Q: How can a binder cover a greasy patch set among charged side chains without stranding those charges away from water? That is the problem posed by this mostly helical site on a TusA family sulfurtransferase from Pseudomonadota.

The target is: MSRRPPSSDDPPAPSGADSPASVEVDQTLDVRSLMCPMPVLKAKVALADLAAGQVLRVLATDPHSVADFEAFCDKTGHELLSSRQNDDVFEFILRRHA

The starting 93-residue minibinder is: SEYNIEGKVRFRIDDEIEGELKSLDDVIRIVKSLKDGQTIEIETKEGDYEVKVRKEKDAKGRPIYAVKLYGATSVPSEDQIREFFRIWLNLPQ

A model of the two together, with the target as the first chain:
């Protein structure tokens, strides 16, 4: 009767690799056709309206956005959960830091 | 310029010189007057100084202007710098 170690002993299956792409998005920000620094500024404003741990999806077309959002998240502490491209549209999934 | 800055927008250069910007043309004039290695920081509407322009040199020693916003960096042409700030000053907050 003592113990069933239900999940405390389970190895974490999804570690290092972000296999699940099913993160729930709390808000989508469309900054296509804007150039640096507007996508990052609008993302900052949008993240400030979210609670800690909430998720922002950003759509951009400036290819410098990849490096820009990497630097933005490194500087601010927000998490860059995903950075991918479909045709000429770049999609960034950001989680607001605590 | 046709685009005057609404309200008071403060700037500082290398944490030594502070002032207020009166127009888009002021921004361009100050950026062009920077000495090599100087940085102008422009106050955002939230009151931080995360818009920065630093005068640098490329690999051939020619002057370039590196623009940073919260670490995001670009090296625009002069015309692109003017367009960046034109959009910036009209961005609703």
């Amino acid at each position: 009767m003592s113990r069933r170690p239900p999940s405390s002993d389970d190895p974490p299956a999804p570690s290092g690799a972000d296999s699940p792409a099913s993160v729930e998005v709390d808000q989508t920000l469309d900054v296509r056709s804007l150039m640096c620094p507007m996508p990052v500024l609008k993302a900052k404003v949008a993240l400030a309206d979210l609670a800690a741990g909430q998720v922002l999806r950003v759509l951009a077309t400036d290819p410098h956005s990849v490096a820009d959002f990497e630097a933005f998240c490194d500087k601010t502490g927000h998490e860059l959960l995903s950075s991918r491209q479909n045709d000429d549209v770049f999609e960034f999934i950001l989680r607001r830091h605590a | 310029s046709e685009y005057n800055i609404e309200g008071k927008v403060r700037f500082r250069i290398d944490d030594e010189i502070e002032g207020e910007l009166k127009s888009l043309d002021d921004v361009i004039r100050i950026v062009k007057s920077l000495k090599d290695g100087q940085t102008i920081e422009i106050e955002t509407k939230e009151g931080d100084y995360e818009v920065k322009v630093r005068k640098e040199k490329d690999a051939k020693g020619r002057p370039i202007y590196a623009v940073k916003l919260y670490g995001a960096t670009s090296v625009p042409s002069e015309d692109q710098i003017r367009e960046f700030f034109r959009i910036w000053l009209n961005l609703p907050q």

A: It needs a close fit in both shape and chemistry. All structures and outcomes here are computed, and no binding has been measured. Each variant is built on and compared with the baseline, the best design so far.

Q: What does p.Ala72Tyr do in the binder's sixth strand?

A: The starting design has no reliable placement on the target, so Ala72 has no assignable partners. Predicted binding is weaker with tyrosine. The placement stays uncertain, leaving the cause open.

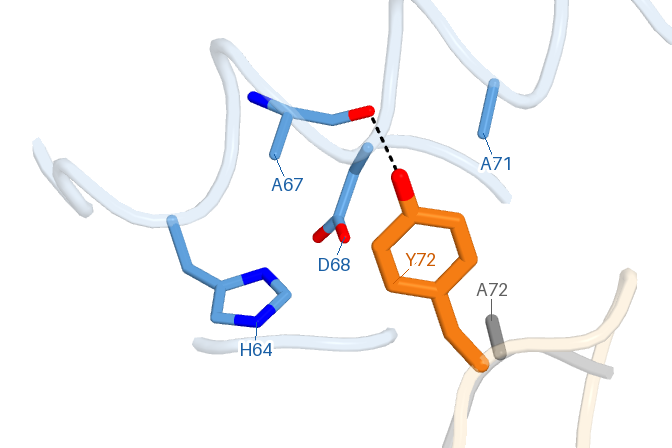
p.Ala72Tyr (old side chain gray, new orange) by target His64, Asp68 and Ala71 (blue), with the old binder overlaid on the new pose. In every panel, a dashed line is a polar contact in that particular model; the description keeps to bonds found in a majority of the models.

Q: And p.Tyr70Gln, in a nearby loop?

A: Tyr70's partners are equally unknown. The calculation disfavors glutamine, again without a trustworthy complex to explain why.

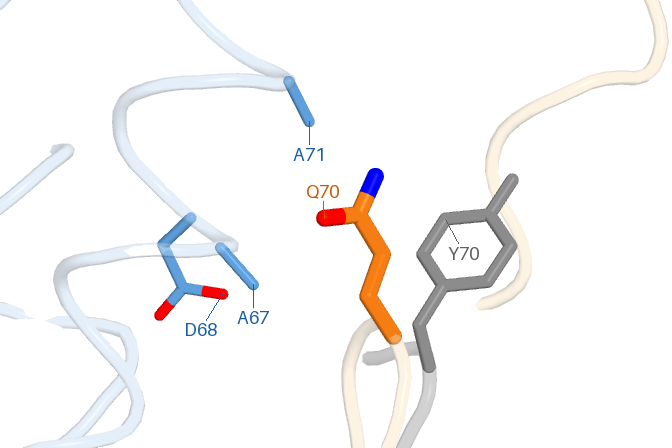
p.Tyr70Gln by target Ala67, Asp68 and Ala71, with the old binder overlaid on the new pose.

Q: What about p.Trp88Ile, in the binder's second helix?

A: Trp88 cannot be placed against the target either. The mutation is predicted to be deleterious, and the docking remains unresolved.

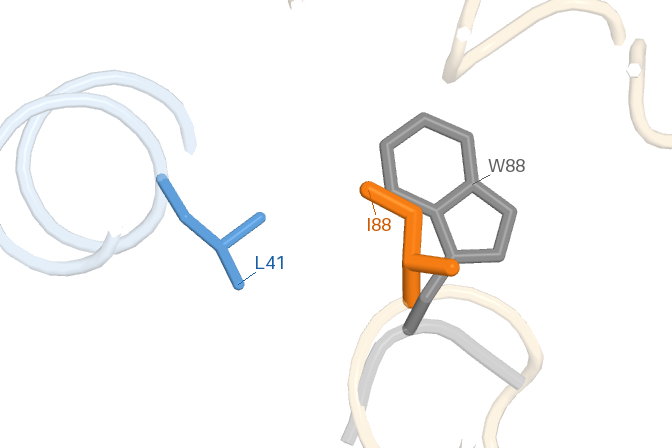
p.Trp88Ile by target Leu41, with the old binder overlaid on the new pose.

Q: How does p.Phe84Leu fare in that helix?

A: Phe84 has no dependable contacts to go on. Predicted binding is stronger, and this variant becomes the baseline. The binder now takes a defined position, with Leu84 against target Pro37 and Leu41. A flexible aliphatic side chain probably fits this nonpolar spot better than a rigid ring.

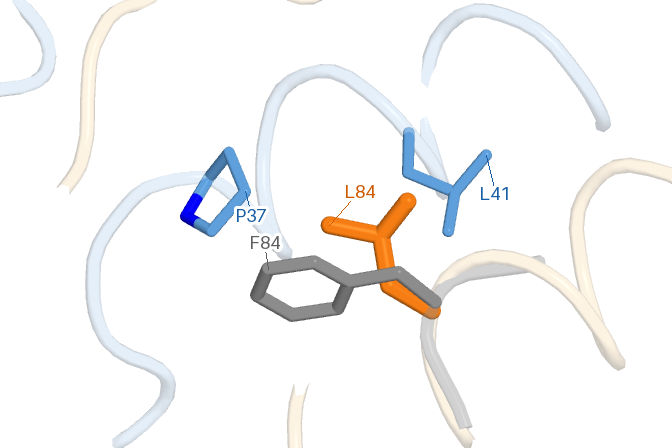
p.Phe84Leu by target Pro37 and Leu41, with the old binder overlaid on the new pose.

Q: What happens with p.Ile40Leu, in the third strand?

A: The binder's Ile40 makes no consistent contact with the target. Leucine is computed to be unfavorable. The complex becomes uncertain again, perhaps because moving the side chain's branch point disturbs the binder's own packing.

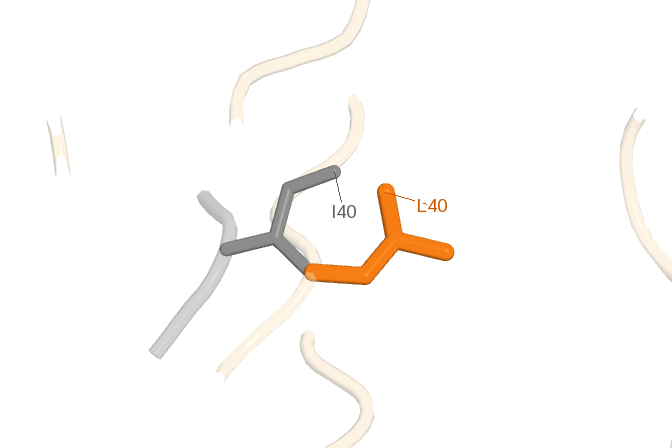
p.Ile40Leu, with no target residue near enough to draw.

Q: And p.Ile13Asp together with p.Glu50Tyr?

A: Ile13, in the first strand, has no regular target partner, while loop residue Glu50 rests on target Lys75. The pair is disfavored by the calculation, and no reliable arrangement emerges. Aspartate might destabilize the fold, or losing an acid beside lysine might hurt; the effects cannot be separated.

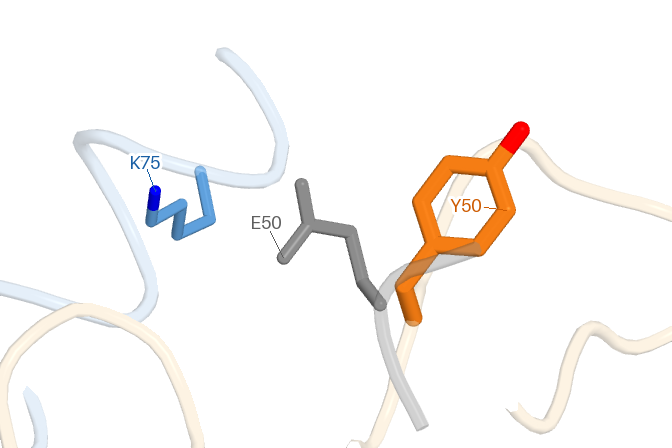
p.Glu50Tyr by target Lys75, with the variant overlaid on the earlier design's pose.

Q: What comes of p.Pro76Ile with p.Ile87Leu?

A: Pro76, in the sixth strand, lacks a persistent contact, and Ile87, in the second helix, touches target Leu41. Predicted binding is far stronger, so both mutations enter the baseline.

Ile76 meets target Pro37. Leu87 spans target Leu41, Lys42 and Val45 and makes a backbone hydrogen bond with Lys44. Elsewhere, binder Tyr49 gains target Lys75 and Thr76, and binder Tyr70 gains Val40. This broader packing seems to outweigh the loss of binder Glu46's salt bridge to Lys44 and of contacts from binder Ala72 and Leu91. This variant alone cannot divide the credit between the mutations.

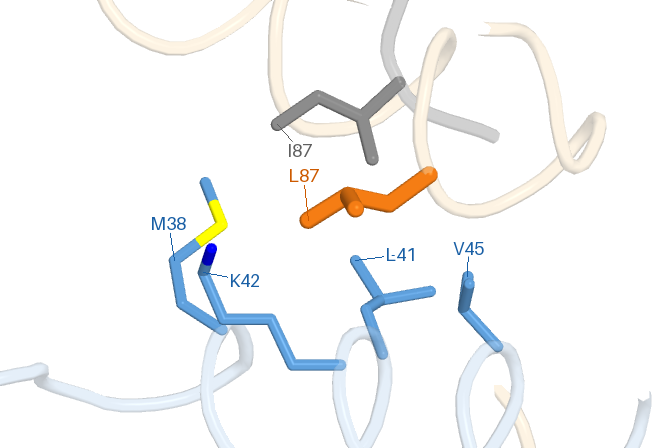
p.Ile87Leu among target Met38, Leu41, Lys42 and Val45.

Q: How about p.Tyr49Arg with p.Leu84Pro?

A: Loop residue Tyr49 lies on target Lys75 and Thr76, and Leu84 on target Pro37 and Leu41. The combination is predicted to be strongly deleterious. Arg49 finds no lasting partner, Pro84 trades Leu41 for target Met38, and binder Trp88 loses its backbone hydrogen bond with target Lys44. Proline may distort the helix, though the missing tyrosine could matter too.

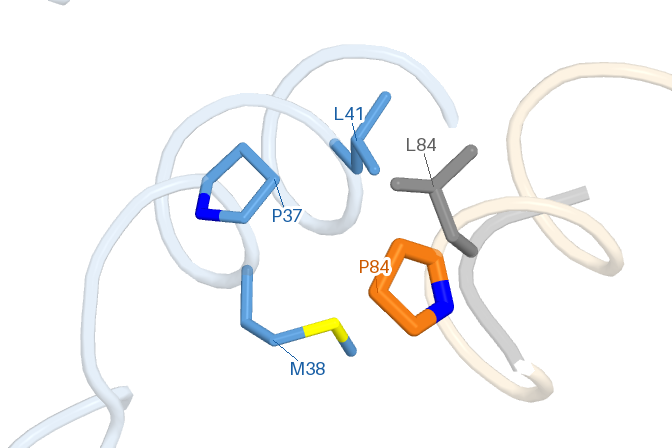
p.Leu84Pro beside target Pro37, Met38 and Leu41.

Q: What does p.Glu83Ile change?

A: Glu83, in the second helix, only grazes target Met38 and Lys42. Predicted binding is weaker. Ile83 does settle against Met38, but that may not repay the removal of a negative charge near the lysine.

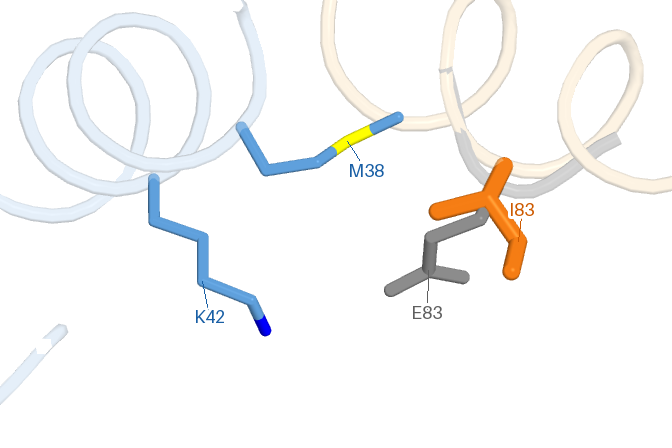
p.Glu83Ile beside target Met38 and Lys42.

Q: And p.Leu87Trp?

A: Leu87 covers target Leu41, Lys42 and Val45, with its backbone bond to Lys44. Tryptophan is computed to be highly unfavorable. It reaches target Met38 but gives up Val45 and that bond, while binder Tyr49 loses its partners. The large ring plausibly shifts the whole binder.

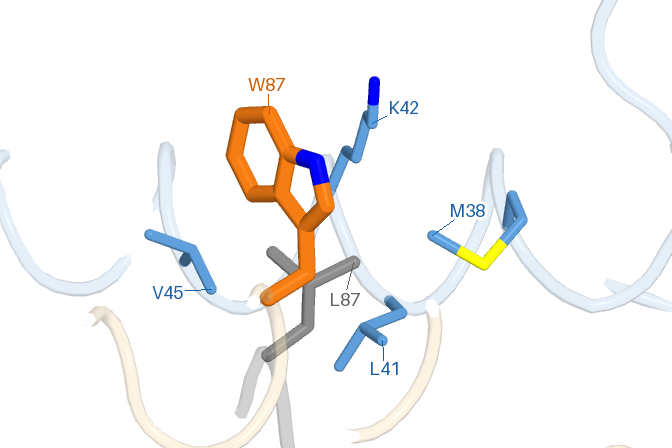
p.Leu87Trp among target Met38, Leu41, Lys42 and Val45.

Q: What about returning to isoleucine with p.Leu87Ile?

A: Leu87 starts from those same contacts, and predicted binding is much weaker after the reversal. Ile87 keeps only target Leu41, and binder Tyr49 loses target Lys75. Because Ile76 is retained, this isolates the value of Leu87. The two side chains are isomers, so shape is the likely cause: leucine branches farther from the backbone and suits a helix better.

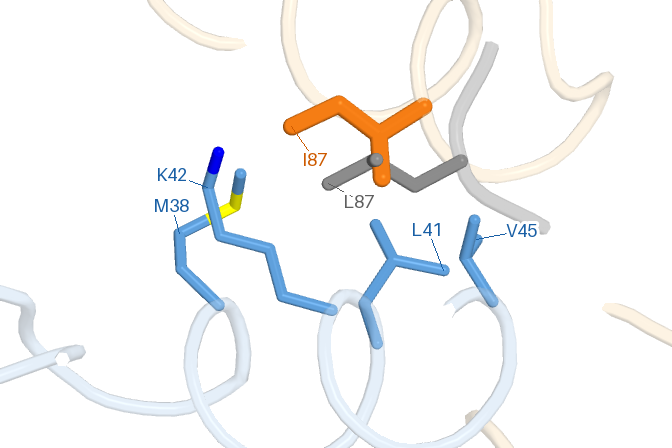
p.Leu87Ile among target Met38, Leu41, Lys42 and Val45.

Q: How do p.Glu83Tyr and p.Leu84Tyr fare together?

A: Glu83 brushes target Met38 and Lys42, while Leu84 sits on target Pro37 and Leu41. The calculation heavily disfavors the pair, and the binder's position becomes uncertain. Crowding by a ring at 84 would agree with the phenylalanine result, but Tyr83 may share the blame.

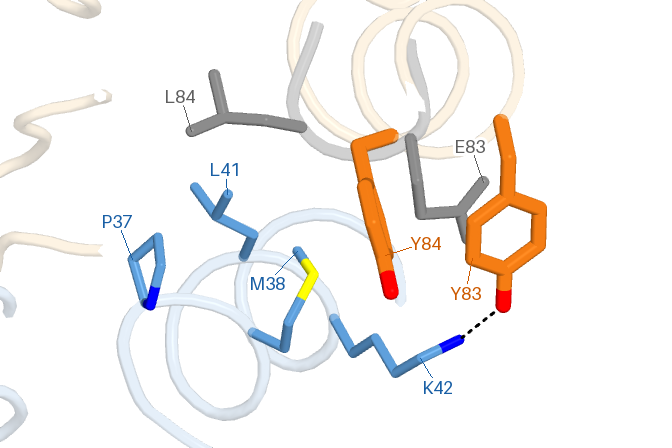
p.Leu84Tyr and p.Glu83Tyr with target Pro37, Met38, Leu41 and Lys42.

Q: What is the effect of p.Ala72Ile?

A: Ala72 scarcely reaches target Asp68. Isoleucine is predicted to be beneficial and joins the baseline. It presses against target Val40 and Asp68, and binder Ser74 gains target Pro37, although binder Tyr70 and Trp88 release Val40 and Leu41, respectively. Isoleucine suits strands and probably fills space that alanine leaves empty. Bulk alone may not suffice, given tyrosine's result here in the starting design.

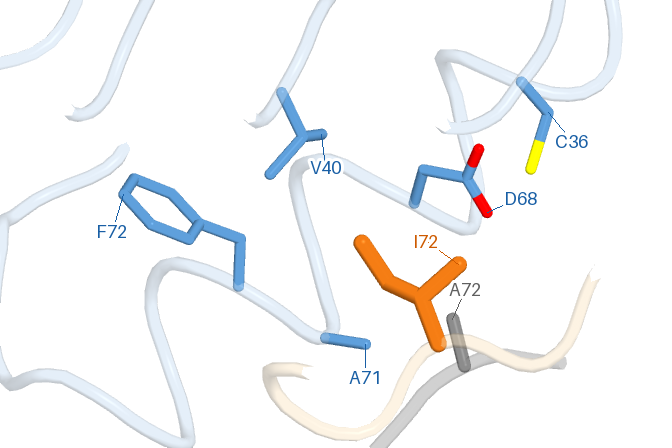
p.Ala72Ile near target Cys36, Val40, Asp68 and Phe72.

Q: And p.Tyr70Trp with p.Thr73Ile?

A: Tyr70 contacts target Lys44, Phe72 and Thr76; Thr73, in the sixth strand, skims target Cys36 and His64. The pair is predicted to be about neutral and is not kept. Trp70 adds target Val40, Leu41 and Lys75, while Ile73 remains marginal. The wider contact brings no evident net gain.

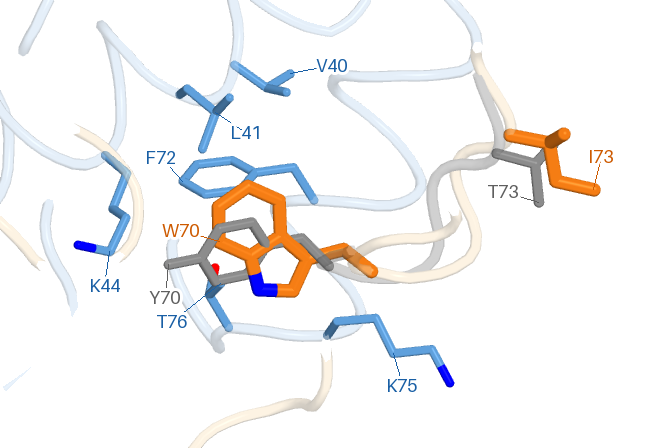
p.Tyr70Trp and p.Thr73Ile with target Val40, Leu41, Lys44, Phe72, Lys75 and Thr76.

Q: What follows from p.Leu84Ala with p.Leu89Ile?

A: In this baseline Leu84 leans on target Leu41, and Leu89, in the same helix, lightly touches target Lys44. Predicted binding is far weaker. Ala84 hardly reaches target Met38 and Leu41, Ile89 has no stable contact, and binder Tyr49 disengages. Binder Glu83 gains a salt bridge to target Lys42, but binder Arg86 brings a like charge close to it. Lost packing at 84 is a plausible cause, though not an isolated one.

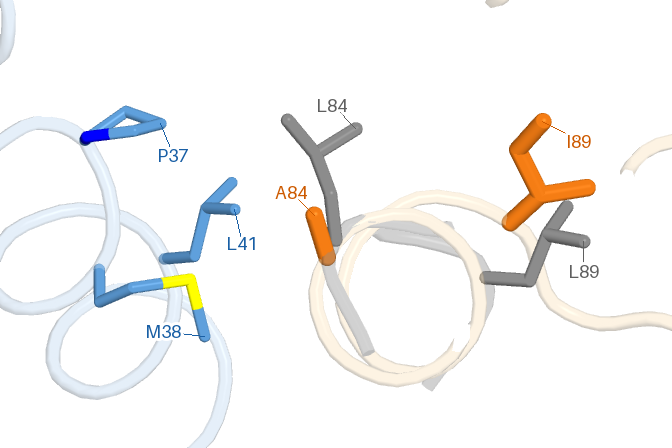
p.Leu84Ala and p.Leu89Ile with target Pro37, Met38 and Leu41.

Q: How does p.Ile76Val compare?

A: Ile76 now makes only glancing contact with target Pro37. Predicted binding is essentially unchanged, so isoleucine stays. Val76 rests on Pro37, and binder Trp88 regains target Leu41. Either branched side chain appears adequate here.

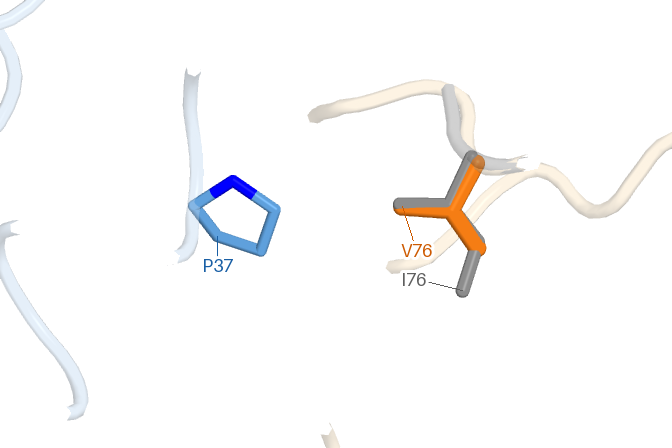
p.Ile76Val beside target Pro37.

Q: And p.Leu87Tyr?

A: Leu87 still lies across target Leu41, Lys42 and Val45 and bonds with Lys44. Tyrosine is strongly disfavored by the calculation. It preserves all those interactions and adds target Met38, so the contacts do not explain the result.

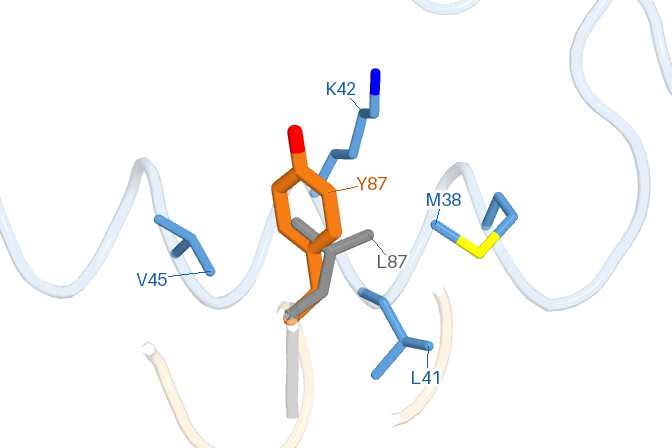
p.Leu87Tyr among target Met38, Leu41, Lys42 and Val45.

Q: Which design comes out best overall?

A: The one carrying p.Ala72Ile, p.Pro76Ile, p.Phe84Leu and p.Ile87Leu. Its predicted binding is far stronger than the starting design's, and its interface is modelled with confidence.

Its sequence is: SEYNIEGKVRFRIDDEIEGELKSLDDVIRIVKSLKDGQTIEIETKEGDYEVKVRKEKDAKGRPIYAVKLYGITSVISEDQIRELFRLWLNLPQ

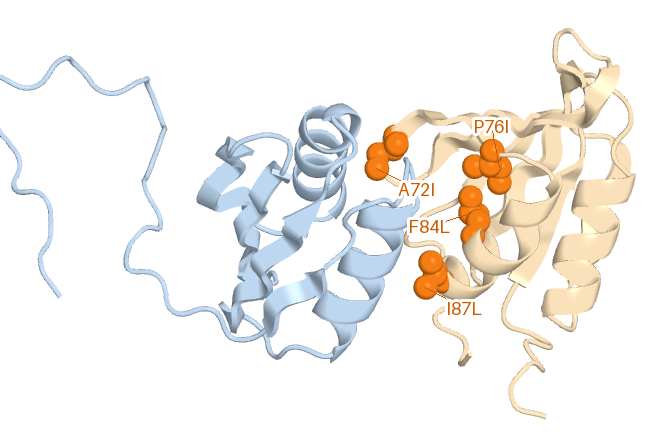
The whole final complex, with the target pale blue, the binder pale orange and side chains that differ from the start as orange spheres.

Q: What does this target want from a binder?

A: The predictions favor aliphatic side chains of a particular shape: binder Leu84 on target Leu41, Leu87 across target Leu41, Lys42 and Val45, and Ile72 against target Val40 and Asp68. Binder position 76 accepts isoleucine or valine. Around them, binder Tyr49 and Tyr70 cover target Lys44, Phe72, Lys75 and Thr76, binder Leu69 and Ser74 add packing, and binder residues 87 and 88 make backbone hydrogen bonds with Lys44.

The predictions argue against isoleucine or large rings at binder position 87, phenylalanine at 84, and exchanging Glu83 for isoleucine beside target Lys42. Proline, alanine and tyrosine at 84 are also suspect, though each appears only alongside another mutation. Binder Ile40 is favored over leucine despite lacking a target partner. Throughout, fit seems to count for more than extra bulk or extra contacts.